A mostly helical protein surface that mixes nonpolar side chains with charged and polar ones poses two problems for an antibody. It must cover the nonpolar parts closely, and it must supply partners for any polar groups it takes out of water. The site considered here, on the GST C-terminal domain of Protein IN2-1 homolog B from rice (Oryza sativa subsp. japonica), was such a surface, and the binder was an antibody Fv. All structures and binding outcomes below were predicted by a model, and none was measured experimentally.

Target sequence: DSEKQQFAEELLAYTDAFNKASYSSIVAKGDVCDEAVAALDKIEAALSKFNDGPFFLGQFSLVDIAYVPFIERFQIFFSGIKNYDITKGRPNLQKFIEEVNKIHAYTETKQDPQFLLEHTKKRL

Starting antibody: VH: QVQLVESGGGSVQPGRSLRLSCEASGFTFGNHHMHWVRQPPGKGLEWVSSIIANGGITAYADSVKGRFTISRDNARNSLYLQMNSLRLEDTAFYYCAKSGDIYSSKMFVIDYWGQGTLVTVSS VL: QSVLTQPPSASGTPGQRVTISCSGSSSNTRVLGFYWYQQLPGTAPKLLIYRNNKRYSGVPDRFSGSRSGTSASLAISGLRSEDEADYYCAALDLNGVNDWVFGTGTKVTVL

Backbone model:
Amino acid sequence: DSEKQQFAEELLAYTDAFNKASYSSIVAKGDVCDEAVAALDKIEAALSKFNDGPFFLGQFSLVDIAYVPFIERFQIFFSGIKNYDITKGRPNLQKFIEEVNKIHAYTETKQDPQFLLEHTKKRL
Amino acid sequence: QVQLVESGGGSVQPGRSLRLSCEASGFTFGNHHMHWVRQPPGKGLEWVSSIIANGGITAYADSVKGRFTISRDNARNSLYLQMNSLRLEDTAFYYCAKSGDIYSSKMFVIDYWGQGTLVTVSS
Amino acid sequence: QSVLTQPPSASGTPGQRVTISCSGSSSNTRVLGFYWYQQLPGTAPKLLIYRNNKRYSGVPDRFSGSRSGTSASLAISGLRSEDEADYYCAALDLNGVNDWVFGTGTKVTVL
């Protein structure tokens, strides 16, 4: 499917910018910055592109494998460091996270949020 | 000083099994997707199998599905390939390879290879 | 069946420019671009180029990559005797989950 292929290329190319915007906001002093909000909103919009499932291309694909580590870490970091729930106001992102957690492999191996958060706070 | 050291190769008859191991050092093993790629002597590279960093998703070439199983032990920095029902065409050097860190833009880039271990299947 | 086709050989004299093609079929999906590996005789492959045209750390700038549609090209300018090796393109197939495809390989000979 050429539409899904083109969108996959765009999303995979965007991973660096998503990571930079989000991480920069997490390490900065103060509240969540506008650039991180915009990056999260872009992800929220991207998850609505296809109607055949809750993942970036509808069905689970390589694109989801690329984004899950970032989304999981940033959900923990924004909640714990900025008191900011990345899923509030973002129903597609909420659904994505719920469906990823149902995938047996990710559920059984998901990193302990408290350990990850404490490790990151020590680095800040 | 990334190192990937394969072991467990050898000569076996068709239908037998071997288990390959790869010991990793010099990087945070659990943050990297890992791969097996093989090369029959004098021939080209053939991807065999991949496993994501946390071990939960695997992929296999059609030629080995149902016979080979990739696994990893992140506490021991080890990657494995269980090879069952071996065939003559499985004769090859088997390379352990890693991708970049999953938190970087290079998460899918296979960027380092071990020296390989030879598997010979012959009657 | 995903296949990346390369010419079996290429040659040049020292100082010349050699190019190696890599052709995919229309059934292939190349969402992360093309990769190039150098394999010197008796050694493991080493990454030269990732995502079409990005040189891996330590790779000389006389190696360059490009993509055109479903095809890719590796160029070696200023050919040197130490460039005599096998060269493989590779790509990650979107239709599978984390499935790699390697090209058929090109032996470069320095005359």

Residues are numbered sequentially along each chain, not by an antibody scheme, and antibody residues are marked heavy or light. In the starting model, heavy CDR3 lay against target Leu62, Ile65, Ala66, Pro69 and Arg73, while heavy CDR2 reached target Phe60, Tyr106 and Thr109. The light chain covered the target helix from Gln5 to Leu12, along with Leu57, Leu62 and Ile65. Each mutant was made from, and compared with, the best design so far, called the parent.

## Mutant 1: light Asn98

Serine in place of light Asn98 was computed to be favorable, and this mutant became the parent. Neither residue made steady contact with the target from this CDR3 position. The differences appeared elsewhere: the backbones of light Arg30 and Leu32 gained hydrogen bonds to target Gln5 and Glu9, and light Val31 met target Leu62 as light Leu92 left it. The smaller side chain may have let the neighboring CDR1 settle differently.

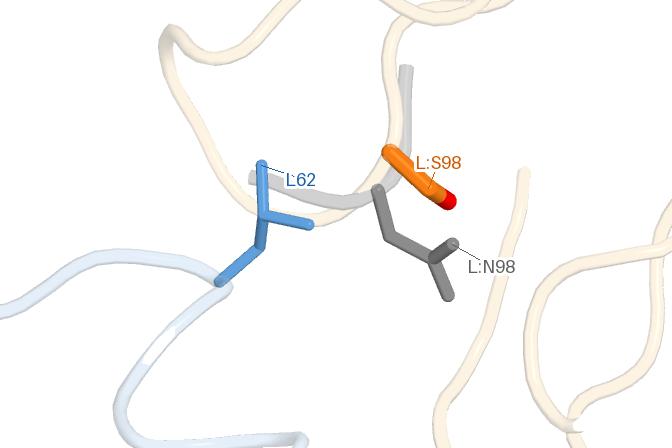
Serine (orange) in place of light Asn98 (gray), with target Leu62 in blue. Only one of the repeated predictions is pictured each time, with dashes for its possible hydrogen bonds; a bond that most other predictions lack is treated as absent in the text.

## Mutant 2: heavy Tyr103

With lysine in place of heavy Tyr103, the design ranked far lower. The tyrosine, in CDR3, had rested against target Pro69 and Arg73, whereas the mutant could not be placed on the target with confidence. An aromatic ring offers a flat face to both proline and arginine. Lysine probably lost that fit while bringing a positive charge near another.

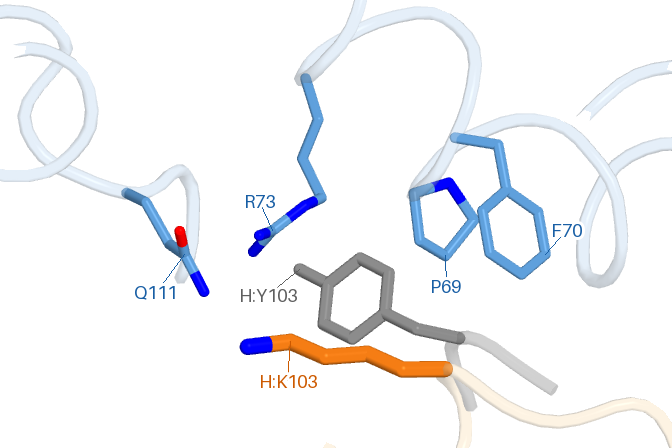
Lysine in place of heavy Tyr103, with target Pro69, Phe70, Arg73 and Gln111.

## Mutant 3: heavy Met107

Leucine in place of heavy Met107 was expected to give a weaker binder. Both side chains touched target Ala66 from CDR3, and light Leu92 even regained target Leu62, so the contacts did not explain the decline. Possibly the flexible, unbranched methionine fitted a space that suited branched leucine less well.

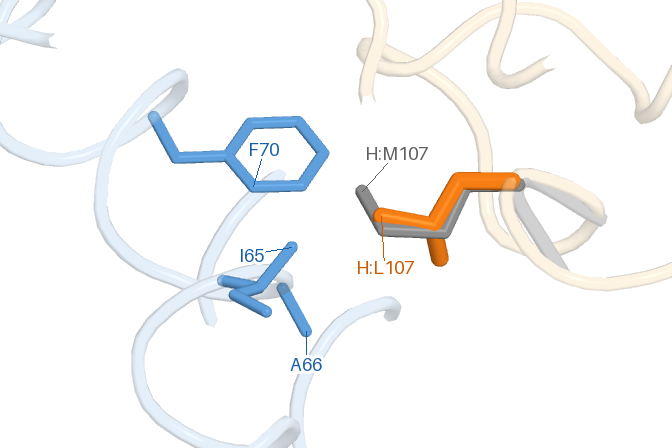
Leucine in place of heavy Met107, with target Ile65, Ala66 and Phe70.

## Mutant 4: heavy Phe108

The calculation strongly disfavored valine in place of heavy Phe108. This CDR3 ring had covered a nonpolar patch formed by target Leu62, Ile65 and Ala66, and without it the model found no reliable arrangement of the complex. Valine is also hydrophobic, but it was probably too short to span the patch.

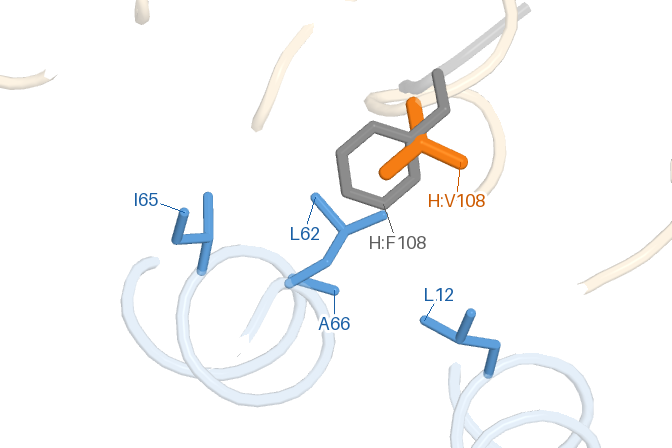
Valine in place of heavy Phe108, with target Leu12, Leu62, Ile65 and Ala66.

## Mutant 5: light Asn52

Tyrosine in place of light Asn52 ranked higher and was carried forward. The asparagine, in CDR2, had made no lasting contact, while the tyrosine lay against target Glu9 and hydrogen bonded to it. Its greater reach probably brought a hydrogen bond donor within range of the carboxylate.

Light CDR1 shifted too. Light Val31 took over the backbone hydrogen bond to target Gln5 from light Arg30 and withdrew from target Glu9 and Leu12, while the arginine met target Asp1. Heavy Ile57 also gained contact with target Ala105.

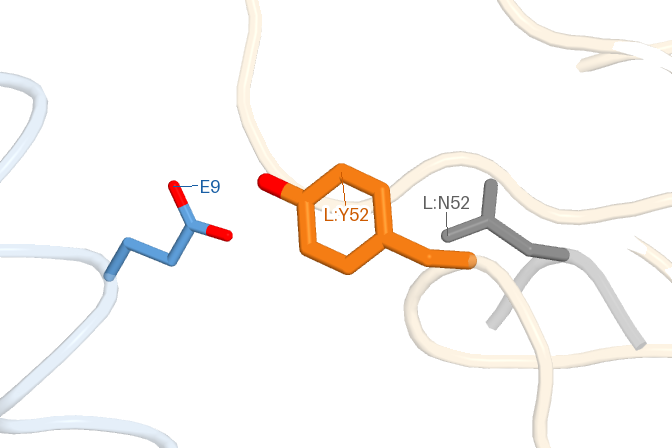
Tyrosine in place of light Asn52, with target Glu9.

## Mutant 6: heavy Ile52 and light Val31

Together, leucine in place of heavy Ile52 and histidine in place of light Val31 were computed to be unfavorable. The leucine kept the CDR2 contact with target Ile65, and the histidine kept the backbone hydrogen bond to target Gln5. Nearby heavy Ile57, however, lost its own contact with target Ile65. Altered branching may have disturbed that neighbor, but neither edit was tested alone.

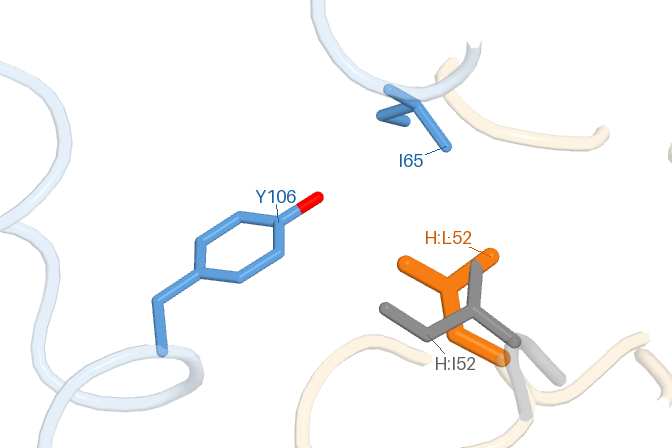
Leucine in place of heavy Ile52, with target Ile65 and Tyr106.

## Mutant 7: heavy Ser105 and light Tyr52

A mutant with threonine in place of heavy Ser105 and histidine in place of light Tyr52 was expected to be a much weaker binder. Threonine touched target Asp16 as serine had, but histidine lost both the packing and the hydrogen bond with target Glu9. Heavy CDR2 also lost contacts with target Ile65 and Ala105, although light chain leucines gained some with target Leu57 and Leu62. Losing the link to the glutamate was a plausible cause, though the threonine may have contributed.

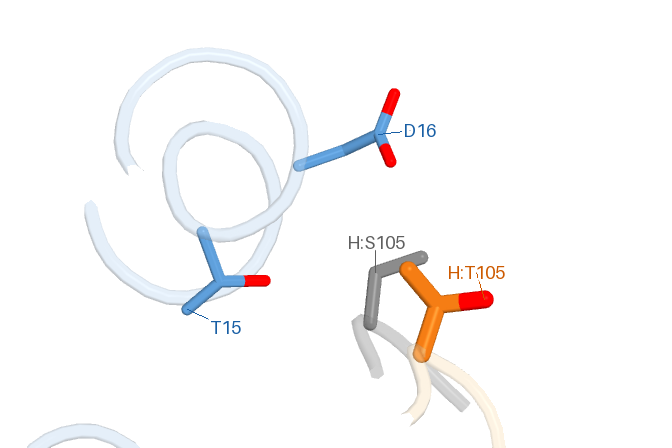
Threonine in place of heavy Ser105, with target Thr15 and Asp16.

## Mutant 8: heavy His33 and Ile57

Tyrosine in place of heavy His33, combined with valine in place of heavy Ile57, ranked far lower. In the parent, the CDR1 histidine only grazed target Ile65, while the CDR2 isoleucine sat among target Phe60, Ile65, Ala105 and Tyr106. The mutant's placement was too uncertain for its contacts to be read. Crowding by the larger ring, a gap left by valine, or both could have been responsible.

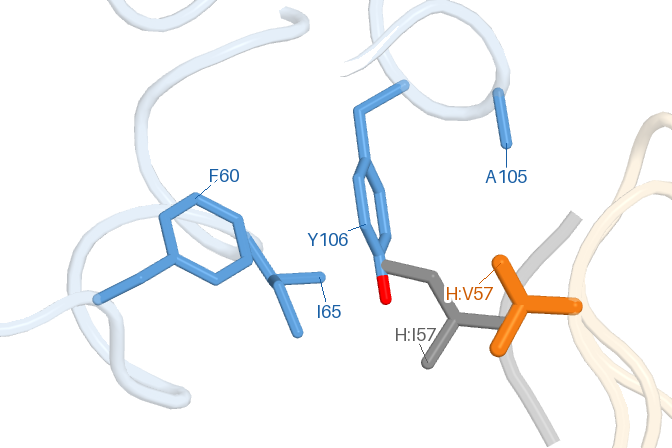
Valine in place of heavy Ile57, with target Phe60, Ile65, Ala105 and Tyr106.

## Mutant 9: heavy Ile57

On its own, methionine in place of heavy Ile57 was strongly disfavored by the calculation. It still reached target Phe60, Ala105 and Tyr106 but no longer Ile65, and light Val97 lost contact with target Phe60. So large a penalty for another nonpolar residue suggested that the compact, branched shape of isoleucine mattered here.

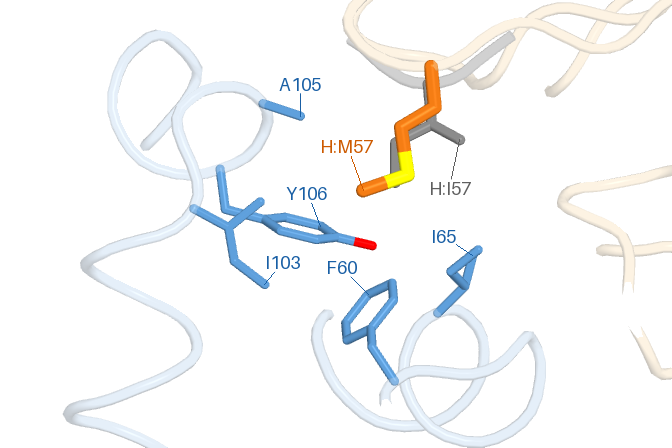
Methionine in place of heavy Ile57, with target Phe60, Ile65, Ile103, Ala105 and Tyr106.

## Mutant 10: heavy Asn54 and Ser104

The design ranked lower with threonine in place of heavy Asn54 and glycine in place of heavy Ser104. From CDR2, the asparagine had leaned on target Thr109 and hydrogen bonded to both that residue and the backbone of target Ala105. Threonine held no steady contact, and heavy Ile57 slipped off target Ala105. In CDR3, glycine brushed target Phe70 as lightly as serine had. The lost amide was therefore the likelier explanation, though it was not isolated.

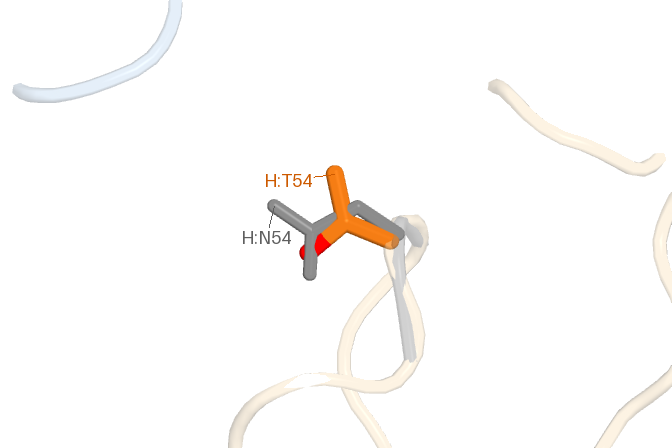
Threonine in place of heavy Asn54, with the parent laid onto the mutant's pose and no target residue near enough to draw.

## Mutant 11: heavy Ser104 and light Ser98

Threonine in place of heavy Ser104 and leucine in place of light Ser98 were expected to make a stronger binder, and both passed into the parent. Threonine, like serine, only skimmed target Phe70. The light serine had grazed target Ile65, while leucine made no consistent contact. Elsewhere, light Leu32 and Leu92 closed onto target Leu62, and heavy Ile57 lost target Ala105. The benefit may have come indirectly through loop packing, and it could not be assigned to either edit.

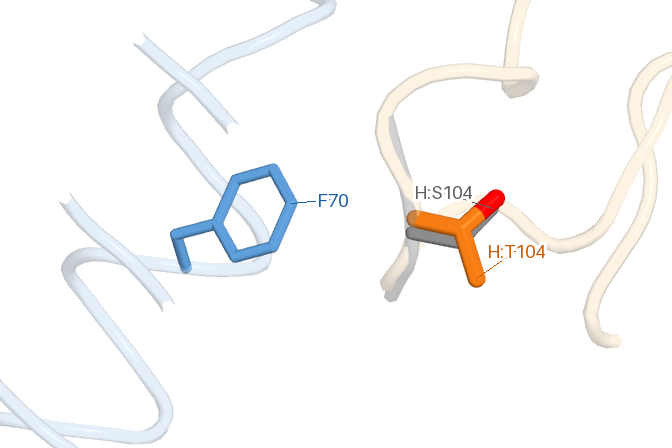
Threonine in place of heavy Ser104, with target Phe70.

## Mutant 12: heavy Asn54 and light Tyr52

The calculation disfavored tryptophan in place of heavy Asn54 paired with histidine in place of light Tyr52. Where asparagine had engaged only target Thr109, tryptophan spread across Pro69, Tyr106 and Thr109, with a backbone hydrogen bond to the last. Histidine, however, scarcely reached target Glu9. Heavy Tyr103 also lost a hydrogen bond to target Arg73, and light Leu92 left target Leu62. The added packing apparently did not repay these losses, although the separate effects of the edits remained unknown.

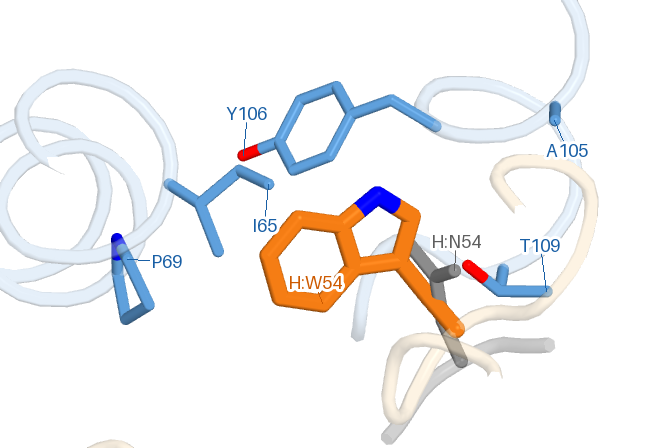
Tryptophan in place of heavy Asn54, with target Ile65, Pro69, Ala105, Tyr106 and Thr109.

## Mutant 13: heavy Tyr103 and light Leu94

Tryptophan in place of heavy Tyr103 and arginine in place of light Leu94 were computed to be highly unfavorable as a pair. The tyrosine had lain against target Pro69 and Arg73, hydrogen bonding to the latter, and the light CDR3 leucine had covered target Gln5, Ala8 and Leu62. No trustworthy complex emerged for the mutant. The bulkier ring may not have fitted, or the arginine may have forced a charge onto a largely nonpolar surface.

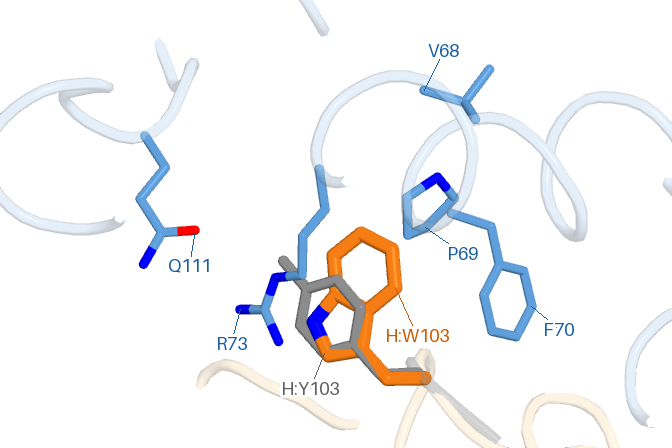
Tryptophan in place of heavy Tyr103, with the mutant laid onto the parent's pose beside target Val68, Pro69, Phe70, Arg73 and Gln111.

## Mutant 14: heavy Tyr103 and Met107

A weaker binder was expected from phenylalanine in place of heavy Tyr103 together with proline in place of heavy Met107. Phenylalanine preserved the contacts with target Pro69 and Arg73 but, lacking a hydroxyl, dropped the hydrogen bond. Proline gave up the methionine's contacts with target Thr15, Ala66 and Phe70, and adjacent heavy Phe108 lost target Leu12. Either edit could have mattered, and proline may also have constrained the loop backbone.

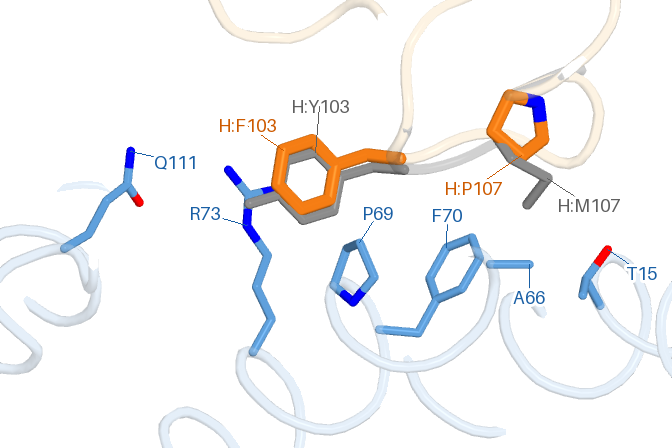
Phenylalanine in place of heavy Tyr103 and proline in place of heavy Met107, with target Thr15, Ala66, Pro69, Phe70, Arg73 and Gln111.

## Mutant 15: light Asn95

Serine in place of light Asn95 ranked about level with the parent, which was retained. Neither residue engaged the target steadily from this CDR3 position, consistent with a site that tolerated either small polar side chain.

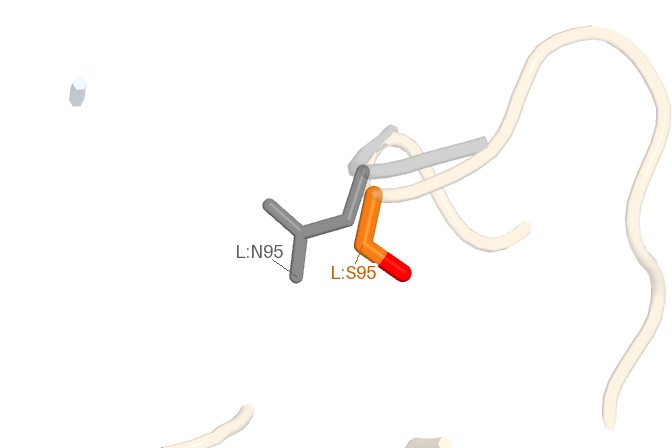
Serine in place of light Asn95, with no target residue near enough to draw.

## Mutant 16: heavy Ser105

Glycine in place of heavy Ser105 was computed to be roughly neutral and was not adopted. Serine had hydrogen bonded to target Asp16, and glycine did so through its backbone, which may explain why the side chain was dispensable. Heavy Ile57 regained target Ala105, while light Leu32 traded target Leu12 for Gln5.

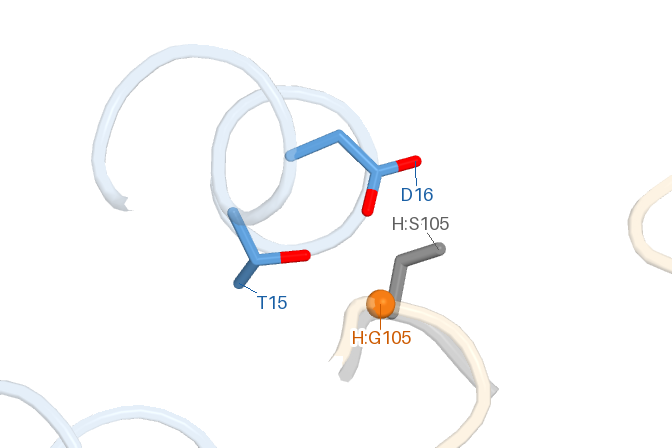
Glycine in place of heavy Ser105, with target Thr15 and Asp16.

## What the predictions favored

The best design was mutant 11, which ranked far higher than the starting antibody and had a confidently predicted interface. It carried threonine in place of heavy Ser104, tyrosine in place of light Asn52 and, by way of serine, leucine in place of light Asn98.

Final antibody: VH: QVQLVESGGGSVQPGRSLRLSCEASGFTFGNHHMHWVRQPPGKGLEWVSSIIANGGITAYADSVKGRFTISRDNARNSLYLQMNSLRLEDTAFYYCAKSGDIYTSKMFVIDYWGQGTLVTVSS VL: QSVLTQPPSASGTPGQRVTISCSGSSSNTRVLGFYWYQQLPGTAPKLLIYRYNKRYSGVPDRFSGSRSGTSASLAISGLRSEDEADYYCAALDLNGVLDWVFGTGTKVTVL

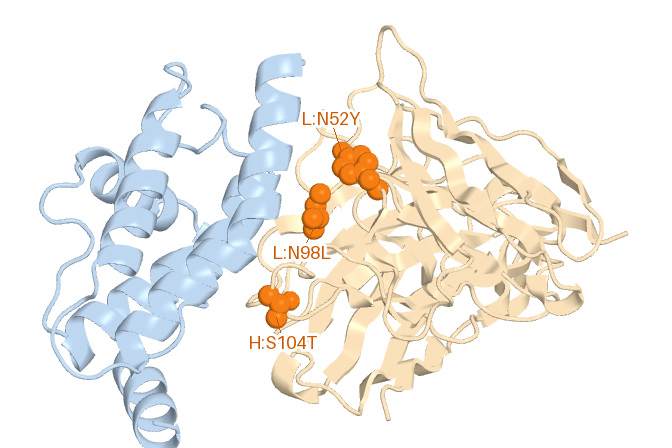
The whole final complex, with the target in pale blue, the antibody in pale orange and the side chains that differ from the start as orange spheres.

The predictions favored closely fitted nonpolar side chains over the middle of this site. Heavy Phe108 supplied a large ring against target Leu12, Leu62, Ile65 and Ala66, and heavy Met107 a flexible chain against target Thr15, Ala66 and Phe70. The branched heavy Ile52 and Ile57 met target Ile65 and Tyr106, while light Leu32, Leu92 and Leu94 gathered around target Leu62.

Around that core, they favored polar groups able to reach a partner. Light Tyr52 bonded to target Glu9, heavy Tyr103 to target Arg73, and heavy Asn54 to target Thr109, while either serine or glycine at heavy position 105 served target Asp16. In the final model, light Arg30 and the framework residue light Arg67 added salt bridges to target Asp1 and Glu9, respectively, though neither arginine was edited.

The calculation argued against shrinking heavy Phe108, treating hydrophobic residues as interchangeable at heavy positions 57 and 107, and placing lysine beside target Arg73. Paired edits suggested, less firmly, avoiding histidine at light position 52 and keeping heavy Asn54 and light Leu94. Every predicted gain came from positions that had little or no contact with the target beforehand, with the core side chains left as they were.